The target was the addiction module toxin RelE from unclassified Nitrosopumilales.

Target sequence: MRIPVNGTPEFAELYQSLSKNDKLYKELDALLEALAENPQLGDLISFEKIPRSLEKKYPDLDNLLRAEVNRNWRLLYTLVGWPENKTVYVLMAMPHKEYDQLFGY

Starting nanobody, numbered sequentially rather than by an antibody scheme: EVQLVESGGGLVQAGESLRLSCAASGSDGEFHYQGWYRQPPGKQREGVAAILGSSVKAYAESVKGRFAISKANAKNTVYLQMNSLRPEDTAVYYCKVKDDLGDYWGQGTQVTVSS

Backbone model:
Amino acid sequence: MRIPVNGTPEFAELYQSLSKNDKLYKELDALLEALAENPQLGDLISFEKIPRSLEKKYPDLDNLLRAEVNRNWRLLYTLVGWPENKTVYVLMAMPHKEYDQLFGY
Amino acid sequence: EVQLVESGGGLVQAGESLRLSCAASGSDGEFHYQGWYRQPPGKQREGVAAILGSSVKAYAESVKGRFAISKANAKNTVYLQMNSLRPEDTAVYYCKVKDDLGDYWGQGTQVTVSS
């Protein structure tokens, strides 16, 4: 069963910056298709680990998941309207170093 | 050589709807980005809505739930349905598409929403 996948303007900027011949584009596109089929394939991030900067940026955020695009890139998303009106909402994708800085690792 | 023709703008009252169209010509391939930007008076151009690849849609927070982006691949056309328009939606709206060869912009269409 396919689930709608939507994105933020930030995610759209990243996506439009890529050539469809880039390996990152292909891997990202494949992950987005996988999320449409299985929205819970990512890892749930516990409440205490959600950075305040994300909570300020997305004040209605009540869950946060991460998935790996590849070894070097992470995708952050949230599940909206669960369980009745399920939607995957992609917040951002970033290199793992930026992810580590965001989460304080 | 890709050329974009925008249409559907105009003057409407708050609460009304408009549908923008952006028809592309001169391309044999698919676009991996199709979207709309707008430039309100005295402000910087900002992203409004986009279709990413085949089906992923993105919206600016200010238009979520009111605007809907769609495309008709057979016509090489992207649409922006704008419902529940507000005076702050007043702007020049620009179509943008991207393929492997480059970015392409429309000339812009004025949308004016009076209170």

All structures and effects described here came from computation, not from experiment.

The first variant carried p.Tyr33Arg in CDR1, where the tyrosine had packed against the target's Gln16. The replacement tended to worsen predicted binding and was dropped. No reliable pose emerged, so any need for an aromatic ring there remained an inference.

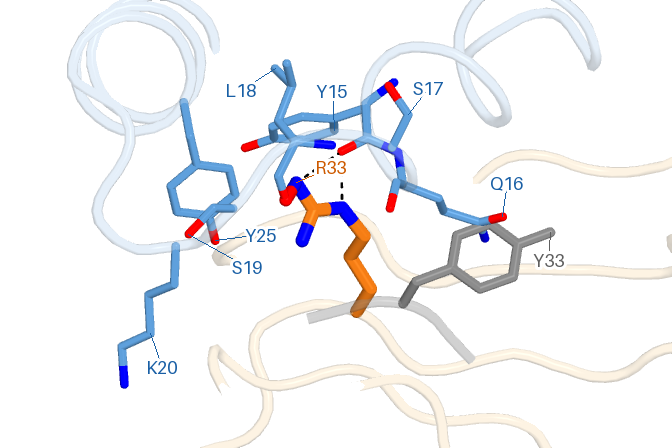
Close-up of p.Tyr33Arg with target residues Tyr15 to Lys20 and Tyr25, showing the old side chain in gray, the new in orange and the target's residues in blue. Here and below, any dashes link polar atoms that lie close in one sampled model; some don't hold up in repeat predictions, and the text doesn't count them.

In CDR2, p.Ser54Lys replaced a serine that only grazed the target's Glu33. It favored modelled binding and entered the working design. Lysine also made little contact with Glu33, although a positive charge may have suited this acidic stretch of helix.

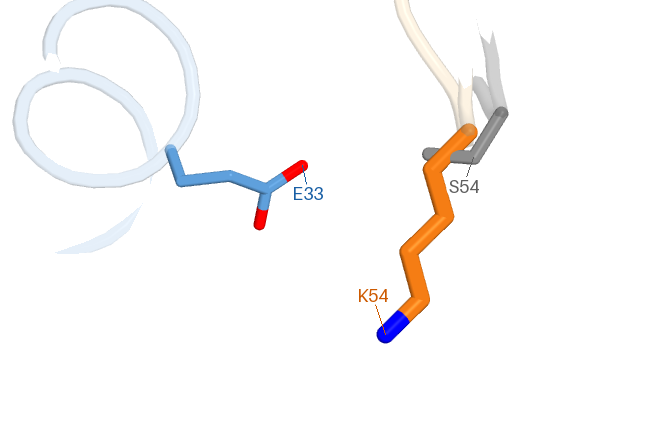
Close-up of p.Ser54Lys with the target's Glu33.

The neighboring serine, changed by p.Ser55Gly, had brushed the target's Arg2, Val5 and Glu33. Swapping in glycine left a far weaker predicted binder, and serine stayed. The complex could not be modelled with confidence. Such light contacts hardly explained the loss, but glycine may have made the CDR2 turn too flexible.

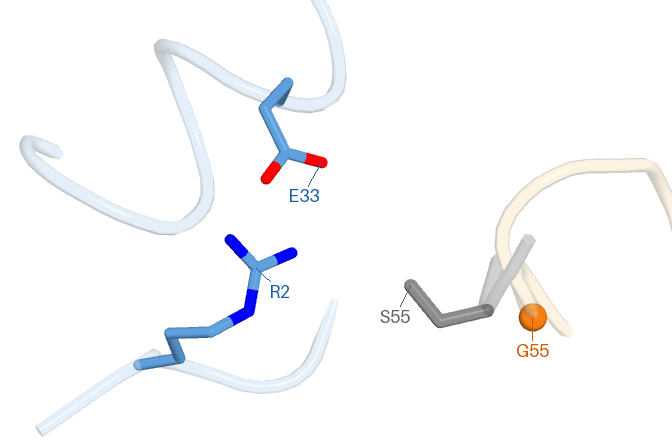
Close-up of p.Ser55Gly with the target's Arg2 and Glu33.

The next variant combined p.His32Val/p.Lys57Ser. In CDR1, His32 had hydrogen-bonded to the backbone of the target's Leu18 and packed against Lys20 and Tyr25, while in CDR2, Lys57 had paired its backbone with the target's Val5 and Gly7. The pair improved computed binding, and both were kept. Val32 lay against the target's Tyr15, Leu18, Ser19, Lys20 and Tyr25, Ser57 retained the Gly7 bond, and the binder's Tyr37 gained a hydrogen bond to the target's Gln16. Broader nonpolar packing was a plausible cause, though this variant did not separate the replacements.

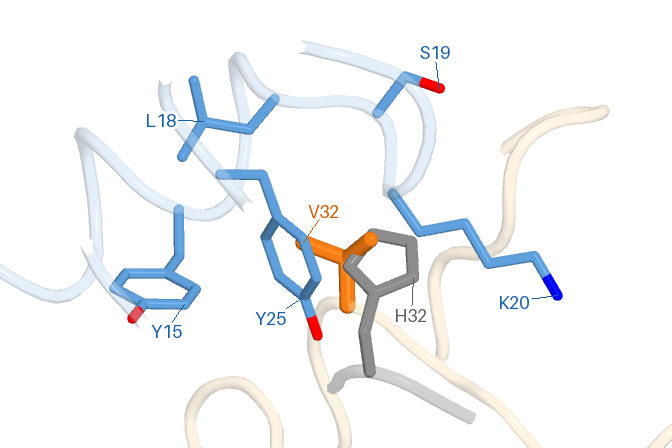
Close-up of p.His32Val with the target's Tyr15, Leu18, Ser19, Lys20 and Tyr25.

In p.Val56Met/p.Lys98Gln, the CDR2 valine had rested on the target's Val5, Asn6 and Leu32, and the CDR3 lysine on its Gln16. The combination disfavored predicted binding and was set aside. Methionine additionally reached the target's Gly7, Phe11 and Tyr15, and glutamine hydrogen-bonded to Gln16. However, the binder's Leu52, Val32 and Tyr37 lost contact with the target's Phe11, Ser19 and Gln16, respectively. Local gains may have come at the expense of the surrounding fit.

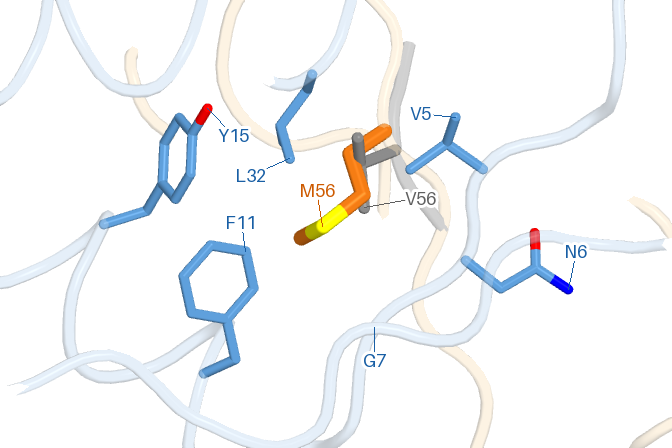
Close-up of p.Val56Met with the target's Val5, Asn6, Gly7, Phe11, Tyr15 and Leu32.

Position 57 changed again with p.Ser57Leu, at a serine whose backbone bonded to the target's Gly7. Swapping in leucine gave a stronger predicted binder, which became the working design. The same backbone bond persisted, so the contacts did not explain the gain.

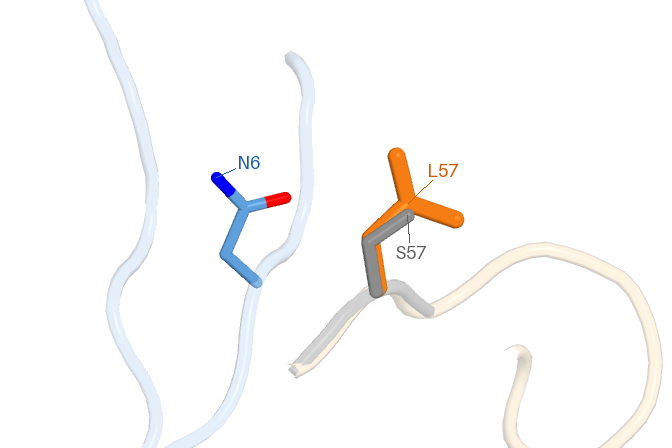
Close-up of p.Ser57Leu with the target's Asn6.

The reversion p.Val32His removed a valine then packed against the target's Ser19, Lys20 and Tyr25. It greatly worsened modelled binding, and valine was retained. Histidine recovered its bond to the target's Leu18 backbone but lost Ser19. The binder's Tyr37 switched from Gln16 to Glu13 of the target, and its Glu30 and Lys54 lost their packing on Lys20 and Asp29. This single replacement suggested that compact valine seated the whole binder better than a polar ring did.

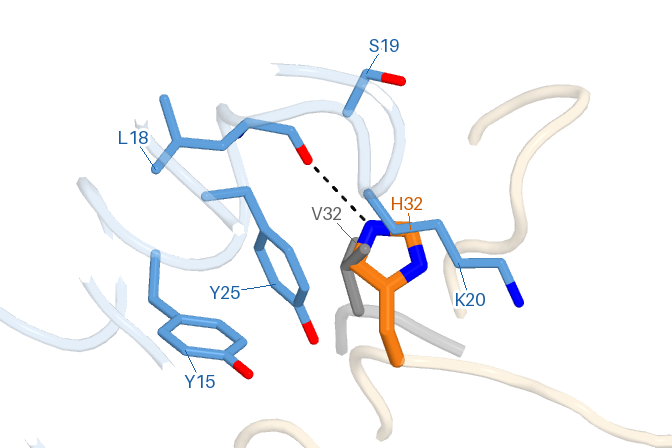
Close-up of p.Val32His with the target's Tyr15, Leu18, Ser19, Lys20 and Tyr25.

Also in CDR1, p.Glu30Pro replaced a glutamate that packed against the target's Lys20 and formed a salt bridge with it. The change strongly disfavored predicted binding and was discarded. Proline kept the packing but could not pair with the charge, and the binder's Lys54 also lost a salt bridge to the target's Asp29. Proline's rigid backbone may have shifted the fit beyond its own site.

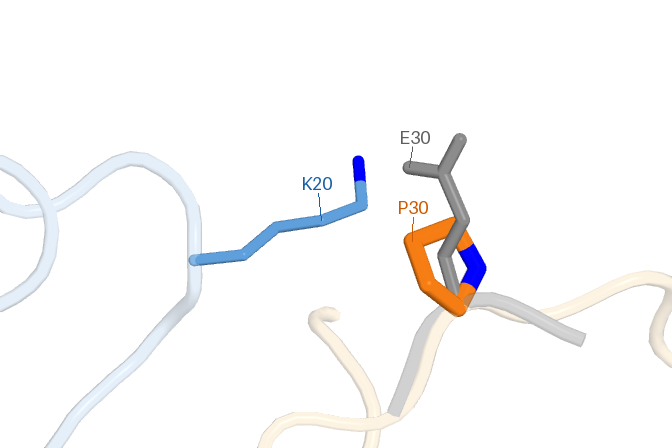
Close-up of p.Glu30Pro with the target's Lys20.

The variant p.Gln34Met/p.Lys98Ile altered a CDR1 glutamine with no lasting target contact and the lysine lying against the target's Gln16. Predicted binding was about equally good, and the working design stood. Met34 made no steady contact either, Ile98 still packed on Gln16, and the binder's Tyr37 lost its bond to that residue. A positive charge at position 98 appeared dispensable.

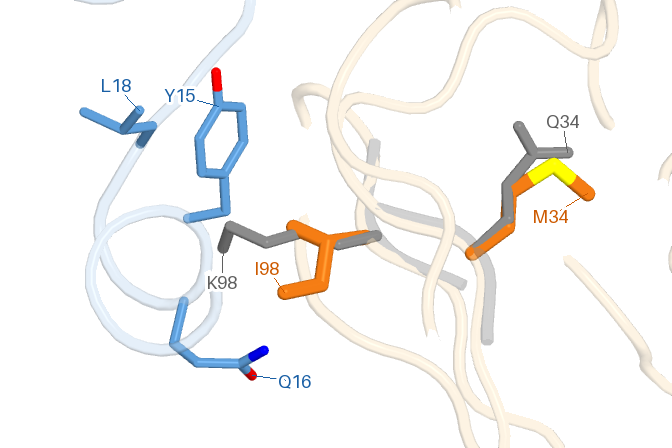
Close-up of p.Gln34Met/p.Lys98Ile with the target's Tyr15, Gln16 and Leu18.

In p.Gln34Met/p.Ala58Val, the same glutamine changed alongside a CDR2 alanine that touched the target's Gly7. This pairing tended to worsen computed binding and was not kept. Met34 again had no steady partner, while Val58 covered the target's Gly7, Thr8, Pro9 and Ala12. The binder's Glu30 lost its hold on the target's Lys20, and Val32 lost Ser19. Those CDR1 losses may have outweighed the added packing, but neither replacement could be blamed individually.

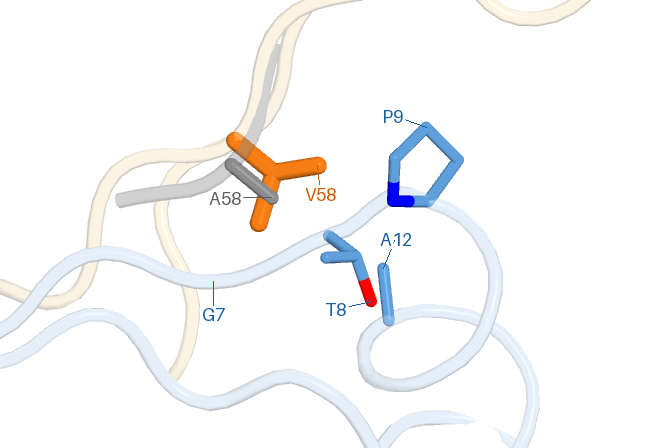
Close-up of p.Ala58Val with the target's Gly7, Thr8, Pro9 and Ala12.

The CDR1 glycine replaced in p.Gly29Thr had no persistent contact with the target. The replacement had an essentially neutral influence on predicted binding, and glycine remained. Threonine merely skimmed the target's Lys20, consistent with a position on the rim of the interface.

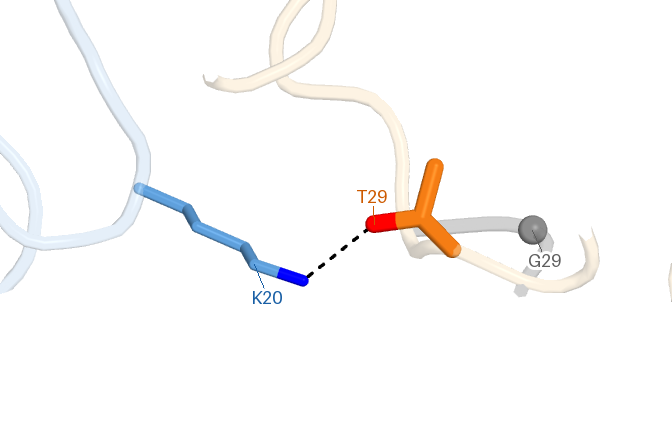
Close-up of p.Gly29Thr with the target's Lys20, the old binder laid onto the new pose.

With p.Leu52Phe, the change fell on a CDR2 leucine nestled against the target's Phe11, Ala12 and Tyr15. Swapping in phenylalanine produced a much weaker modelled binder, so leucine stayed. The ring touched the same residues, but the binder's Tyr37 picked up the target's Glu13, while Glu30 and Val32 lost the target's Lys20 and Ser19. The bulkier side chain probably nudged the binder out of its preferred seat.

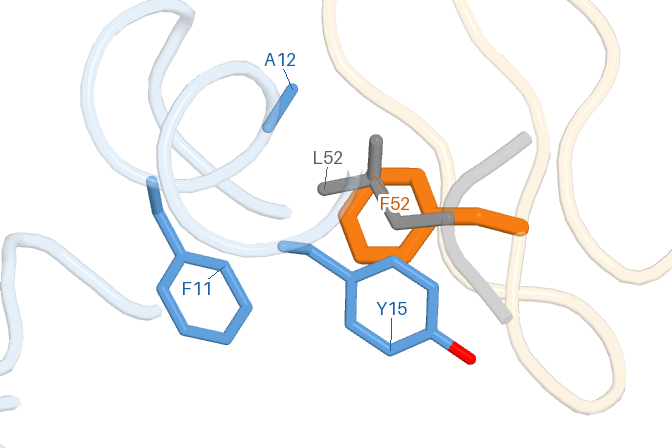
Close-up of p.Leu52Phe with the target's Phe11, Ala12 and Tyr15.

Two tyrosines changed in p.Tyr33Arg/p.Tyr59Ser, the first packed on the target's Gln16 and the second, in CDR2, lightly touching its Gly7 and Pro9. Predicted binding worsened greatly, and both tyrosines were retained. No trustworthy pose was obtained. The result agreed with that for Arg33 alone but left the contribution of Ser59 uncertain.

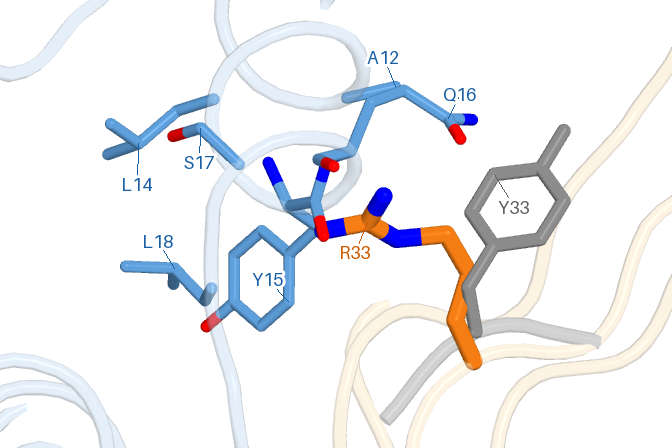
Close-up of p.Tyr33Arg with the target's Ala12 and Leu14 to Leu18, the variant laid onto the earlier design's pose.

In CDR3, p.Asp100Glu lengthened an aspartate that hydrogen-bonded to the target's Ser19, Asn21 and Lys20 backbone and also packed against Lys20. It disfavored computed binding and was dropped. Glutamate traded that network for a salt bridge with Lys20. With charge unchanged, the extra methylene probably carried the carboxylate past the loop's hydrogen-bond donors.

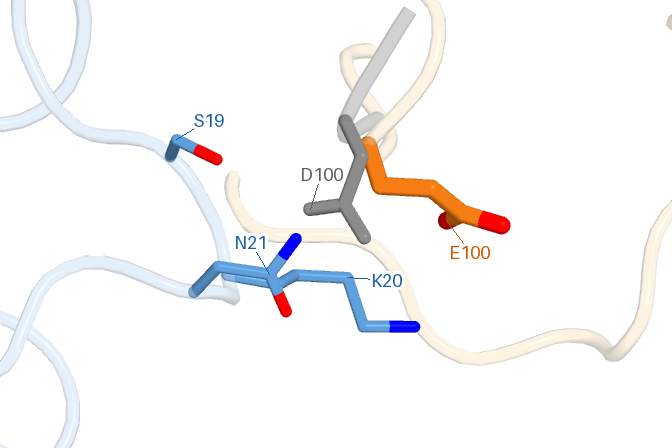
Close-up of p.Asp100Glu with the target's Ser19, Lys20 and Asn21.

The variant p.Ala58Tyr/p.Asp100Pro replaced both the alanine against the target's Gly7 and the aspartate bonded to its Ser19 to Asn21 loop. It was a far weaker predicted binder and was not carried forward. Without a dependable pose, the cause was uncertain: proline could not reproduce the carboxylate's bonds, and tyrosine may have been too large.

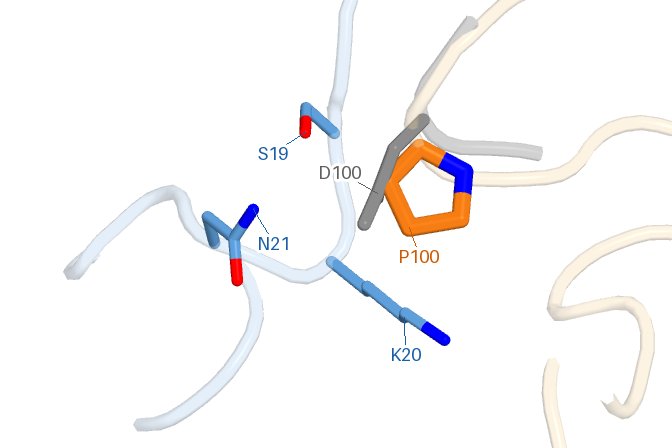
Close-up of p.Asp100Pro with the target's Ser19, Lys20 and Asn21, the variant laid onto the earlier design's pose.

In p.Ala58Val/p.Lys98His, the old residues had packed on the target's Gly7 and Gln16, respectively. Together the replacements improved predicted binding, and both joined the working design. Val58 again spanned the target's Gly7, Thr8, Pro9 and Ala12, while His98 kept the Gln16 packing and hydrogen-bonded to the backbone of Gln16 and Leu18. The binder's Ser55 gained a bond to the target's Arg2, although Glu30 lost its salt bridge. Since Val58 had fared worse alongside Met34, the gain could be credited only to the combination.

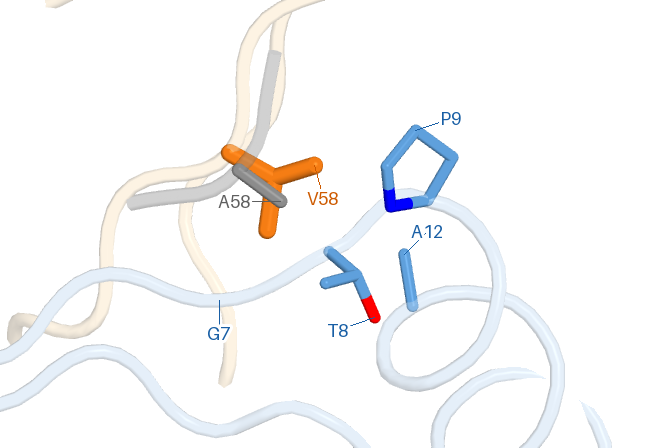
Close-up of p.Ala58Val with the target's Gly7, Thr8, Pro9 and Ala12.

This design was the best overall, with a confidently modelled interface and far better predicted binding than the start. It carried p.His32Val/p.Ser54Lys/p.Lys57Leu/p.Ala58Val/p.Lys98His.

Final sequence: EVQLVESGGGLVQAGESLRLSCAASGSDGEFVYQGWYRQPPGKQREGVAAILGKSVLVYAESVKGRFAISKANAKNTVYLQMNSLRPEDTAVYYCKVHDDLGDYWGQGTQVTVSS

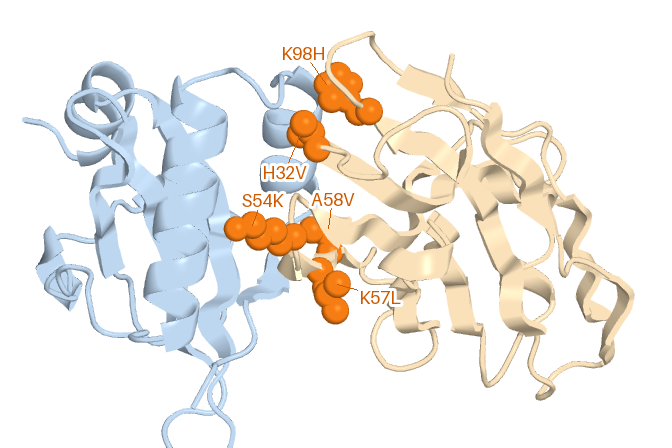
The whole final complex, with the target in pale blue, the binder in pale orange and the side chains that differ from the start as orange spheres.

The predictions favored a binder whose CDR2 backbone, at Leu57, paired with the target's strand at Val5 and Gly7, flanked by aliphatic side chains of modest size. The binder's Leu52 covered the target's Phe11, Ala12 and Tyr15, its Val56 met Val5, Asn6 and Leu32, and its Val58 lay along Gly7 to Pro9. At the edges, the binder's Lys54 formed a salt bridge with the target's Asp29, while Ser55 and Lys64 hydrogen-bonded to the target's Arg2 and Tyr89.

Around the target's Gln16, the preferred design offered packing from Tyr33 and hydrogen bonds from Tyr37, Lys96 and His98. The target's Ser19 to Asn21 loop was best served by a small nonpolar residue at binder position 32, a short carboxylate at 100, and acidic CDR1 residues near Lys20, whose salt-bridge partner was ultimately the binder's Asp28.

The predictions argued against proline at binder position 30, histidine at 32, arginine at 33, phenylalanine at 52, glycine at 55 and glutamate at 100. Added contacts were not enough in themselves, and the predictions generally favored those that left the rest of the interface seated.